# Mutating a minibinder against an endo-arabinanase C-terminal domain protein

The target is the extracellular endo-alpha-(1->5)-L-arabinanase C-terminal domain-containing protein from a Gammaproteobacteria bacterium.

Target sequence: MTLKSIFKLSLISLLLSSSGIFAADNSAVLGQWTLDMSVQGNAVSVDLAITEDGNGLAGTWTGPAGTNTLSGVSFDGDSLSFSMQTQQGTMNVSFELDDNTLDGSLSTPMGDLPIVGKKSS

Starting binder: SEARELALRILGNEEVARDLLRWFRGFRSMLALEMGPDISDEEELRRKFRDFYRYFVRRKREAGYELPDASDEEIDRLKEALMERARRQ

Here is the predicted structure of the unmutated complex.
């Protein structure tokens, strides 16, 4: 093996690795989810929709107070995260995916609110 | 209660009317979280409640309930009754 051969193999591997980053399997989070949480002791359900296009992941959060467009939707195969802009600032959401279940929280100025999600379609 | 009776008259279903009262508490909590504890803009509150009512009815229709349409005036009266009930608690 010459130095040129090792460098060429490394370059090909690097290119494939870069392509693989964008080829992560997002299918596990795509679709409709029902989220459940408690806000000030009141049960709240939210419809979460996760979609994908040529620009990456996107979605909407539709609860009793209205629909929020998601920002910064990211999935690494294990963790799903995104943000929502509200009149009271940015709210951050993070989940761990396990099968068809999301387990995570909503970050608020008052602290973190646990969320459990189930895939609805 | 006056709010429950009005909800029953508008929705035509007692189980759904009870659910509306329960979901309304969630609406208030989420609204306070997203917009603050007091909304001073009454027109914005009216619009938000109309959107909440439509969301609630859509979810109930998806669950198999047959529910009548309601006018904006009926929805606004229901908002007032629910807000009044919440003030007493």

All structures and outcomes here are predictions from a structural model, unverified by measurement.

## 1. Leu33Thr + Glu34Tyr

Owing to Leu33Thr + Glu34Tyr, the complex is predicted to weaken sharply. In the starting binder's helix 2, Leu33 packs against target Met91 and Thr108, while Glu34 hydrogen-bonds to target Asn68 and pairs its backbone with target Gln87 and Gln88. The candidate cannot be placed reliably, perhaps because threonine is too short and tyrosine too bulky.

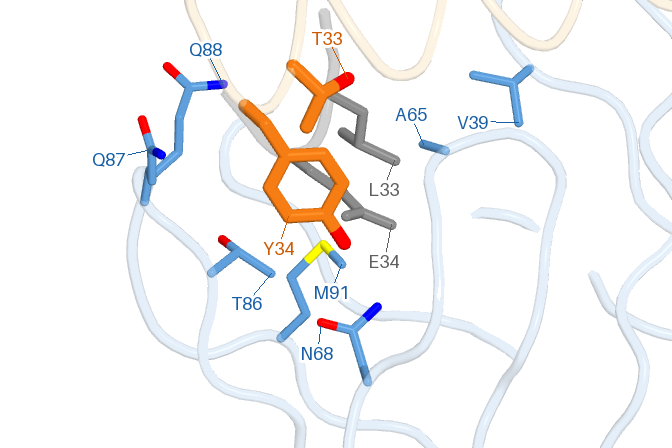
Leu33Thr + Glu34Tyr overlaid on the earlier pose near target Asn68, Gln88 and Met91, with old side chains gray, new ones orange and target residues blue. Here and below, any dashes link polar atoms that lie close in one sampled model; the description keeps to bonds found in a majority of the models.

## 2. Ser29Val + Tyr55Thr

Predicted binding strength for Ser29Val + Tyr55Thr is lower than for the incumbent, the best design so far. Ser29 hydrogen-bonds to target Val39, Gln40 and Asn42. Tyr55, in helix 3, lies across target Thr62, Gly63 and Pro64 and hydrogen-bonds to the target's Ser45 backbone. The new pose is uncertain, but valine lacks serine's hydroxyl and threonine lacks tyrosine's reach.

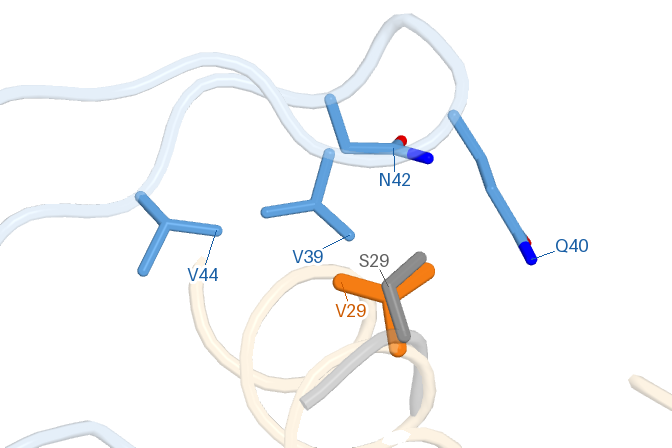
Ser29Val beside target Val39, Gln40 and Asn42.

## 3. Glu44Lys + Arg59Ala

With Glu44Lys + Arg59Ala, the modelled association deteriorates badly. Both sit in helix 3, where Glu44 hydrogen-bonds to target Gln87 and Arg59 forms a salt bridge with target Asp47. No dependable pose emerges, and either the charge reversal or the removal of the bridging arginine could be responsible.

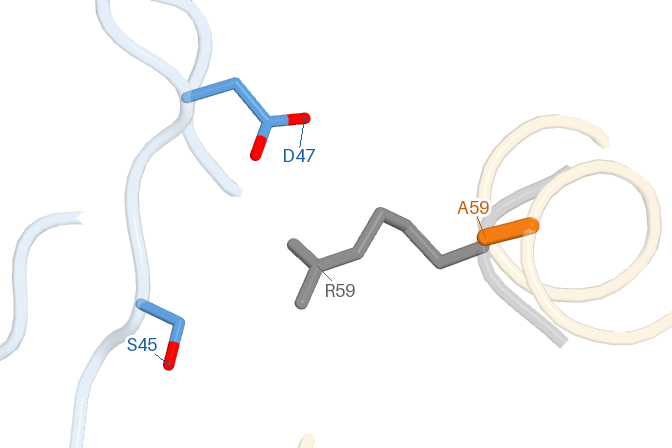
Arg59Ala beside target Ser45 and Asp47.

## 4. Glu34Gln + Phe52Leu

Owing to Glu34Gln + Phe52Leu, the computed complex weakens greatly. Glutamine could in principle keep the hydrogen bond to target Asn68, while leucine gives up the helix 3 ring that rests on target Pro64. Aromatic faces suit proline well, but without a trustworthy pose that explanation is tentative.

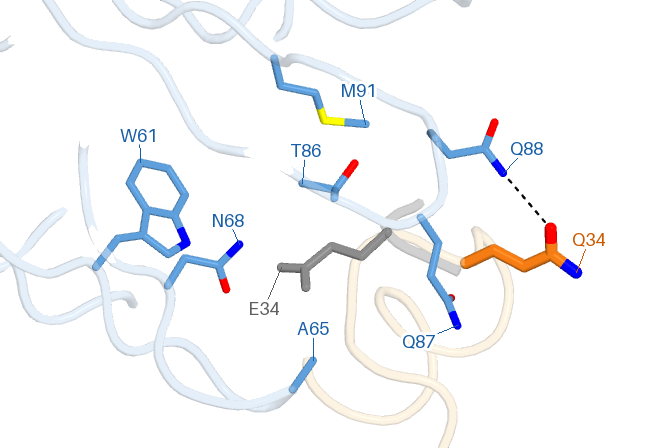
Glu34Gln near target Asn68, Thr86, Gln87 and Gln88.

## 5. Ala32His + Glu44Asp

Binding for Ala32His + Glu44Asp is predicted to be weaker than for the incumbent. His32 keeps alanine's backbone hydrogen bond to target Gln88. Asp44, one carbon shorter than glutamate, no longer holds target Gln87, and binder Lys48 loses its bond to the target's Ala65 backbone. A loosened helix 3 may explain the drop.

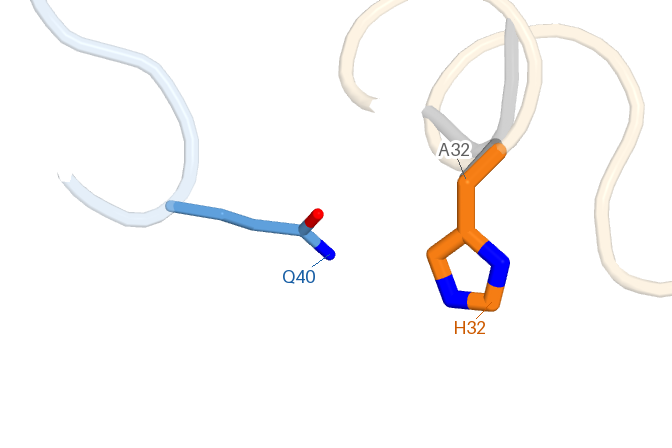
Ala32His beside target Gln40.

## 6. Ala32Thr + Leu33Ser

With Ala32Thr + Leu33Ser, the predicted association falls off steeply. Both original residues hydrogen-bond through their backbones to target Gln88. The model finds no convincing arrangement, plausibly because serine cannot replace leucine against target Met91 and beta-branched threonine is a poor helix former.

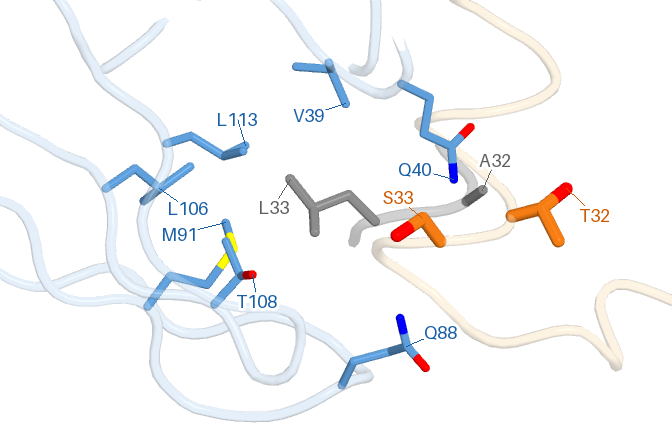
Ala32Thr + Leu33Ser overlaid on the earlier pose near target Gln88, Met91 and Thr108.

## 7. Leu33Met + Glu34Asn + Phe52Met

Owing to Leu33Met + Glu34Asn + Phe52Met, the complex is expected to weaken severely. The methionines are hydrophobic but more flexible than the residues that packed on target Met91 and Pro64, and asparagine may fall short of target Asn68. The pose is unresolved, so the blame cannot be divided.

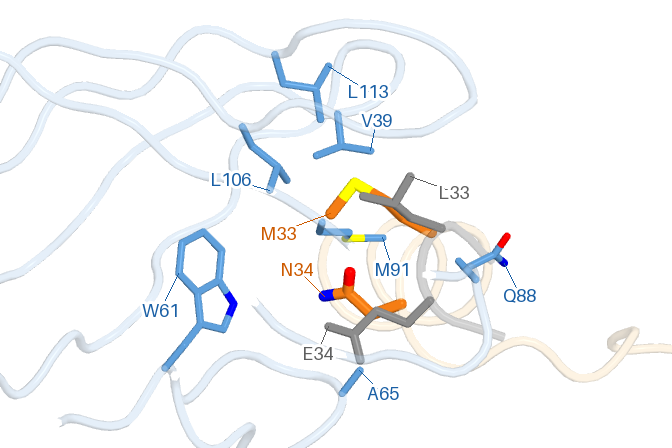
Leu33Met and Glu34Asn near target Trp61, Gln88 and Met91.

## 8. Glu34Gln + Met35Gly

Computed binding strength for Glu34Gln + Met35Gly is below the incumbent's. Met35, in helix 2, packs against target Gln87. Glycine removes that side chain and may loosen the backbone pairing at neighbouring position 34, although the candidate's placement is too uncertain to confirm this.

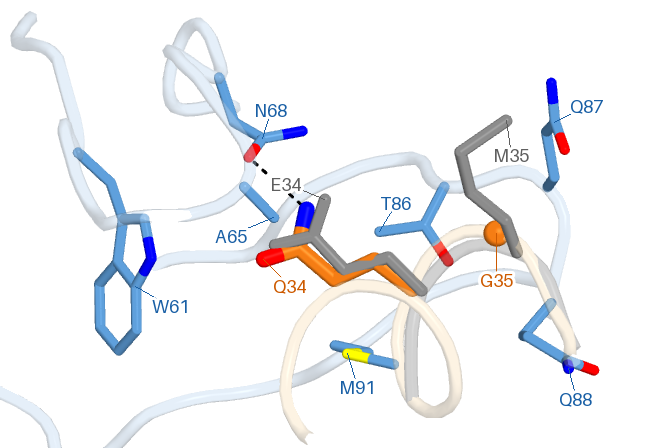
Glu34Gln and Met35Gly near target Asn68, Gln87 and Gln88.

## 9. Arg25Gln + Ala32His + Leu33His

With Arg25Gln + Ala32His + Leu33His, the association is predicted to deteriorate markedly. Arg25, in helix 2, rests against target Asn42, and Leu33 against target Met91 and Thr108. No reliable pose results. His32 still allowed one in candidate 5, which casts some suspicion on the polar ring at 33.

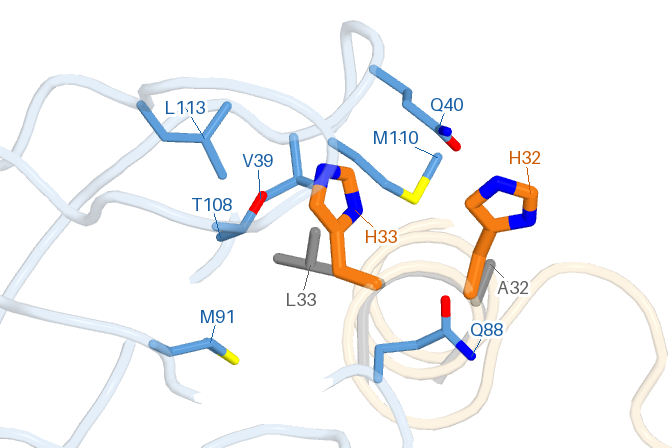
Ala32His and Leu33His near target Gln40, Met91 and Thr108.

## 10. Glu34Gln + Glu62Arg

Owing to Glu34Gln + Glu62Arg, the modelled complex strengthens greatly, and this becomes the incumbent. Gln34 keeps glutamate's contacts with target Asn68, Thr86, Gln87 and Gln88. In helix 3, Glu62 had no lasting contact, whereas Arg62 forms a salt bridge with target Asp47. Binder Arg59 gains a hydrogen bond to target Ser45, while Ser29 stops packing on target Gln40.

Replacing an acid with a base near Asp47 is the likeliest explanation, though neither mutation is tested alone. Gln34's fit here also suggests that its partner mutations caused the trouble in candidates 4 and 8.

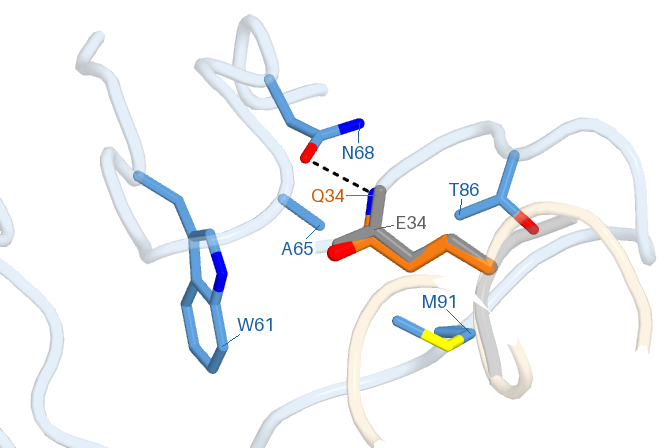
Glu34Gln near target Trp61, Asn68 and Thr86.

## 11. Gln34Glu + Lys48Asn + Arg62His

Predicted binding strength for Gln34Glu + Lys48Asn + Arg62His is far below the new incumbent's. Histidine is shorter than arginine and mostly neutral, so it is a poor partner for target Asp47. Asparagine probably cannot reach the target's Ala65 backbone as Lys48 does, and position 34 regains its charge. With the pose in doubt, these remain inferences.

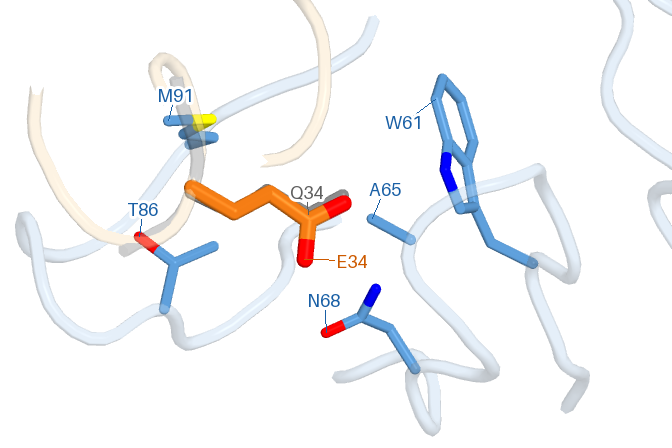
Gln34Glu near target Trp61, Asn68 and Thr86.

## 12. Ser29Gln + Glu44Lys

With Ser29Gln + Glu44Lys, the computed association worsens considerably. Ser29 fits closely against target Val39 and Asn42, where glutamine may be too large. Lys44 again replaces the acid that bonded to target Gln87 in the starting design. The model cannot settle on a binding mode.

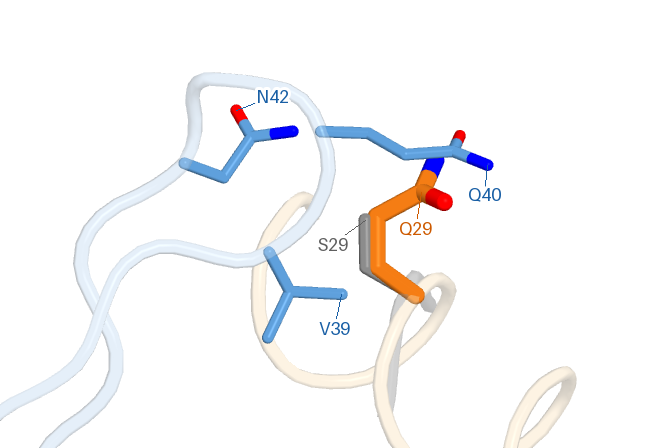
Ser29Gln beside target Val39, Gln40 and Asn42.

## 13. Arg25Gly + Met35Phe

Owing to Arg25Gly + Met35Phe, the complex is predicted to strengthen, and both mutations are kept. Phe35 packs on target Gln87 as methionine did, perhaps benefiting from a broader, more rigid surface. Gly25 only grazes target Asn42, giving up arginine's hydrogen bond, and binder Lys48 loses its bond to target Ala65. Neither bond appears essential, but the contacts do not clearly explain the gain.

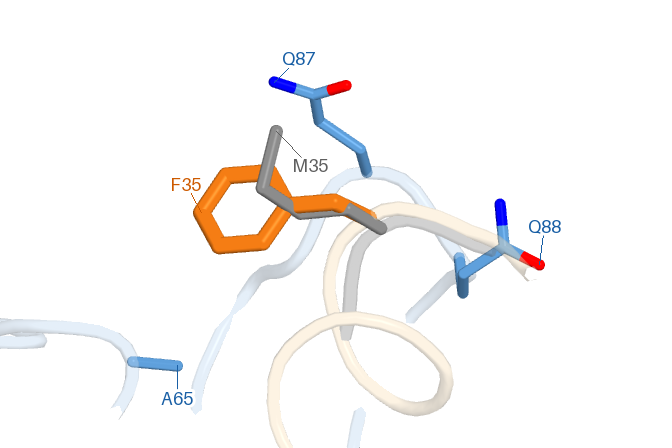
Met35Phe near target Ala65, Gln87 and Gln88.

## 14. Glu2Ala + Trp23Ala + Lys79Gly

Modelled binding strength for Glu2Ala + Trp23Ala + Lys79Gly is higher than for the incumbent, so all three carry forward. Positions 2 and 79, in helices 1 and 4, have no steady target contact before or after, and Ala23 drops tryptophan's faint contact with target Ser45. Binder Ser29 gains a hydrogen bond to target Gln40, while Arg59 loses one to Ser45. Any benefit is probably indirect.

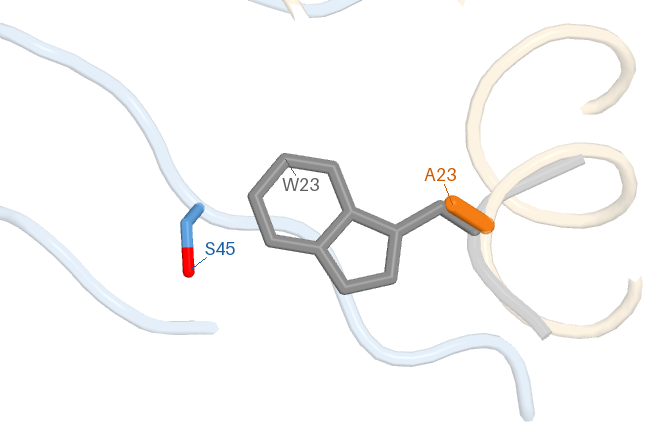
Trp23Ala beside target Ser45.

## 15. Gly26Thr + Phe35Asn

With Gly26Thr + Phe35Asn, the predicted association deteriorates sharply. Gly26, in helix 2, only brushes the target, whereas threonine presses on target Val44 and Pro64. Asn35 retains little of phenylalanine's packing on target Gln87. Binder Leu31 also loses target Ala65, and Gln34 loses its bond to target Asn68. Crowding at 26, lost bulk at 35, or both may unseat the helix.

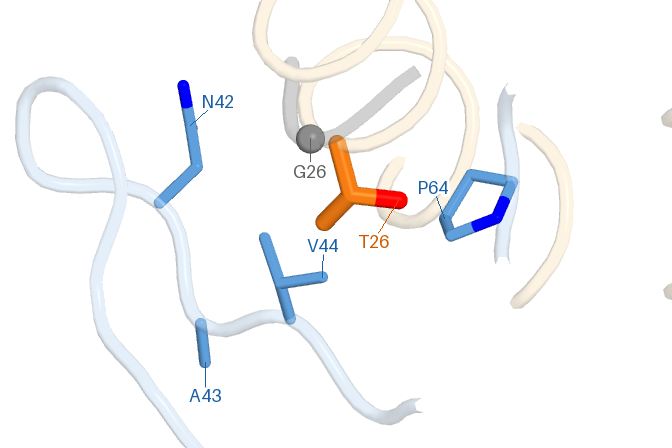
Gly26Thr near target Asn42, Ala43, Val44 and Pro64.

## 16. Ser29Ala + Tyr65Phe

After Ser29Ala + Tyr65Phe, the complex is expected to hold about as well as before, and the incumbent stays. Ala29 still packs on target Val39 but loses the hydrogen bonds to target Gln40 and Asn42. Binder loop position 65 makes no steady contact either way. Alongside the valine and glutamine candidates, this suggests that small size matters more at 29 than the hydroxyl.

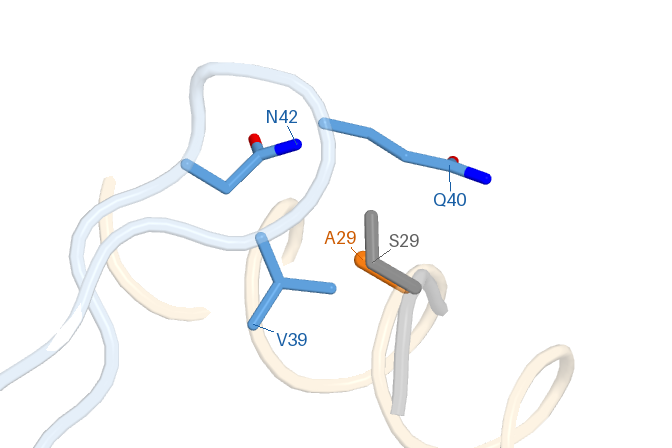
Ser29Ala beside target Val39, Gln40 and Asn42.

## 17. Phe27Trp + Tyr55Arg

Predicted binding strength for Phe27Trp + Tyr55Arg is much lower than for the incumbent. Trp27, in helix 2, still packs on target Pro64. Arg55 hydrogen-bonds to the target's Gly63 and Pro64 backbone, but forfeits tyrosine's packing there and its bond to target Ser45. Binder Leu31 also loses target Ala65. The new bonds apparently cannot replace a flat ring, though the larger Trp27 may contribute.

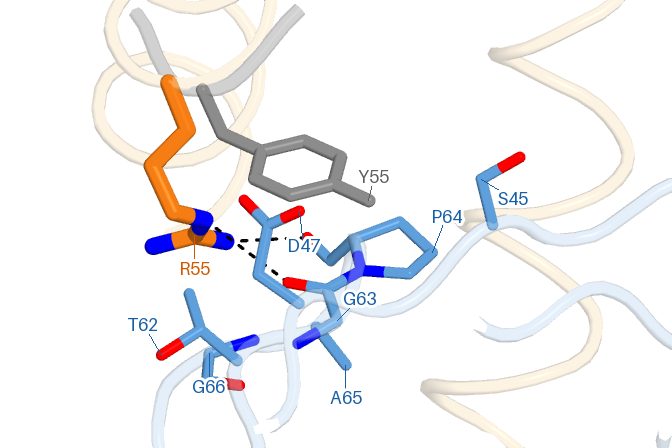
Tyr55Arg near target Ser45, Thr62, Gly63 and Pro64.

## The best design and what the predictions favor

Candidate 14 is the best overall, with a confidently modelled interface and predicted binding far stronger than the starting design's. It carries Glu2Ala + Trp23Ala + Arg25Gly + Glu34Gln + Met35Phe + Glu62Arg + Lys79Gly.

Final binder: SAARELALRILGNEEVARDLLRAFGGFRSMLALQFGPDISDEEELRRKFRDFYRYFVRRKRRAGYELPDASDEEIDRLGEALMERARRQ

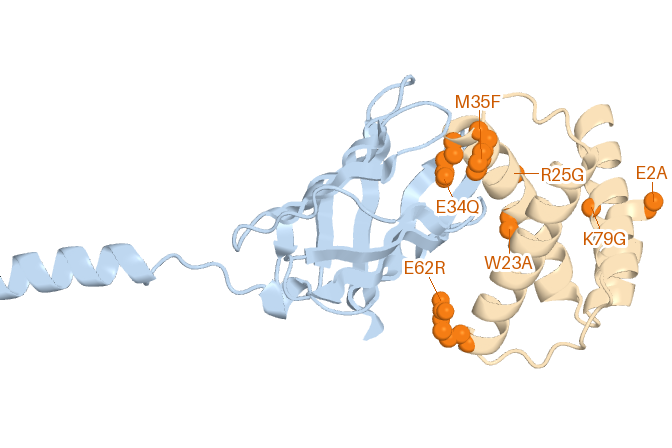
The final complex, with the target pale blue, the binder pale orange and side chains that differ from the start as orange spheres.

The predictions favor hydrophobic cover for the target's Pro64 loop, supplied by binder Phe27, Met30, Leu31, Phe52 and Tyr55. They also favor leucine at 33 against target Met91 and Thr108, glutamine at 34 to reach target Asn68 while its backbone pairs with Gln87 and Gln88, and a large nonpolar side chain at 35 against target Gln87. Target Asp47 is best met by arginines at both 59 and 62. Where helix 2 approaches the target closely, small residues fare best: glycine at 26, and serine or alanine at 29.

Since mutations always come in groups, the warnings are provisional. The predictions argue against replacing Leu33 or Glu44, removing the rings at 52 and 55, enlarging 26 or 29, shrinking 35, and taking positive charge away from target Asp47.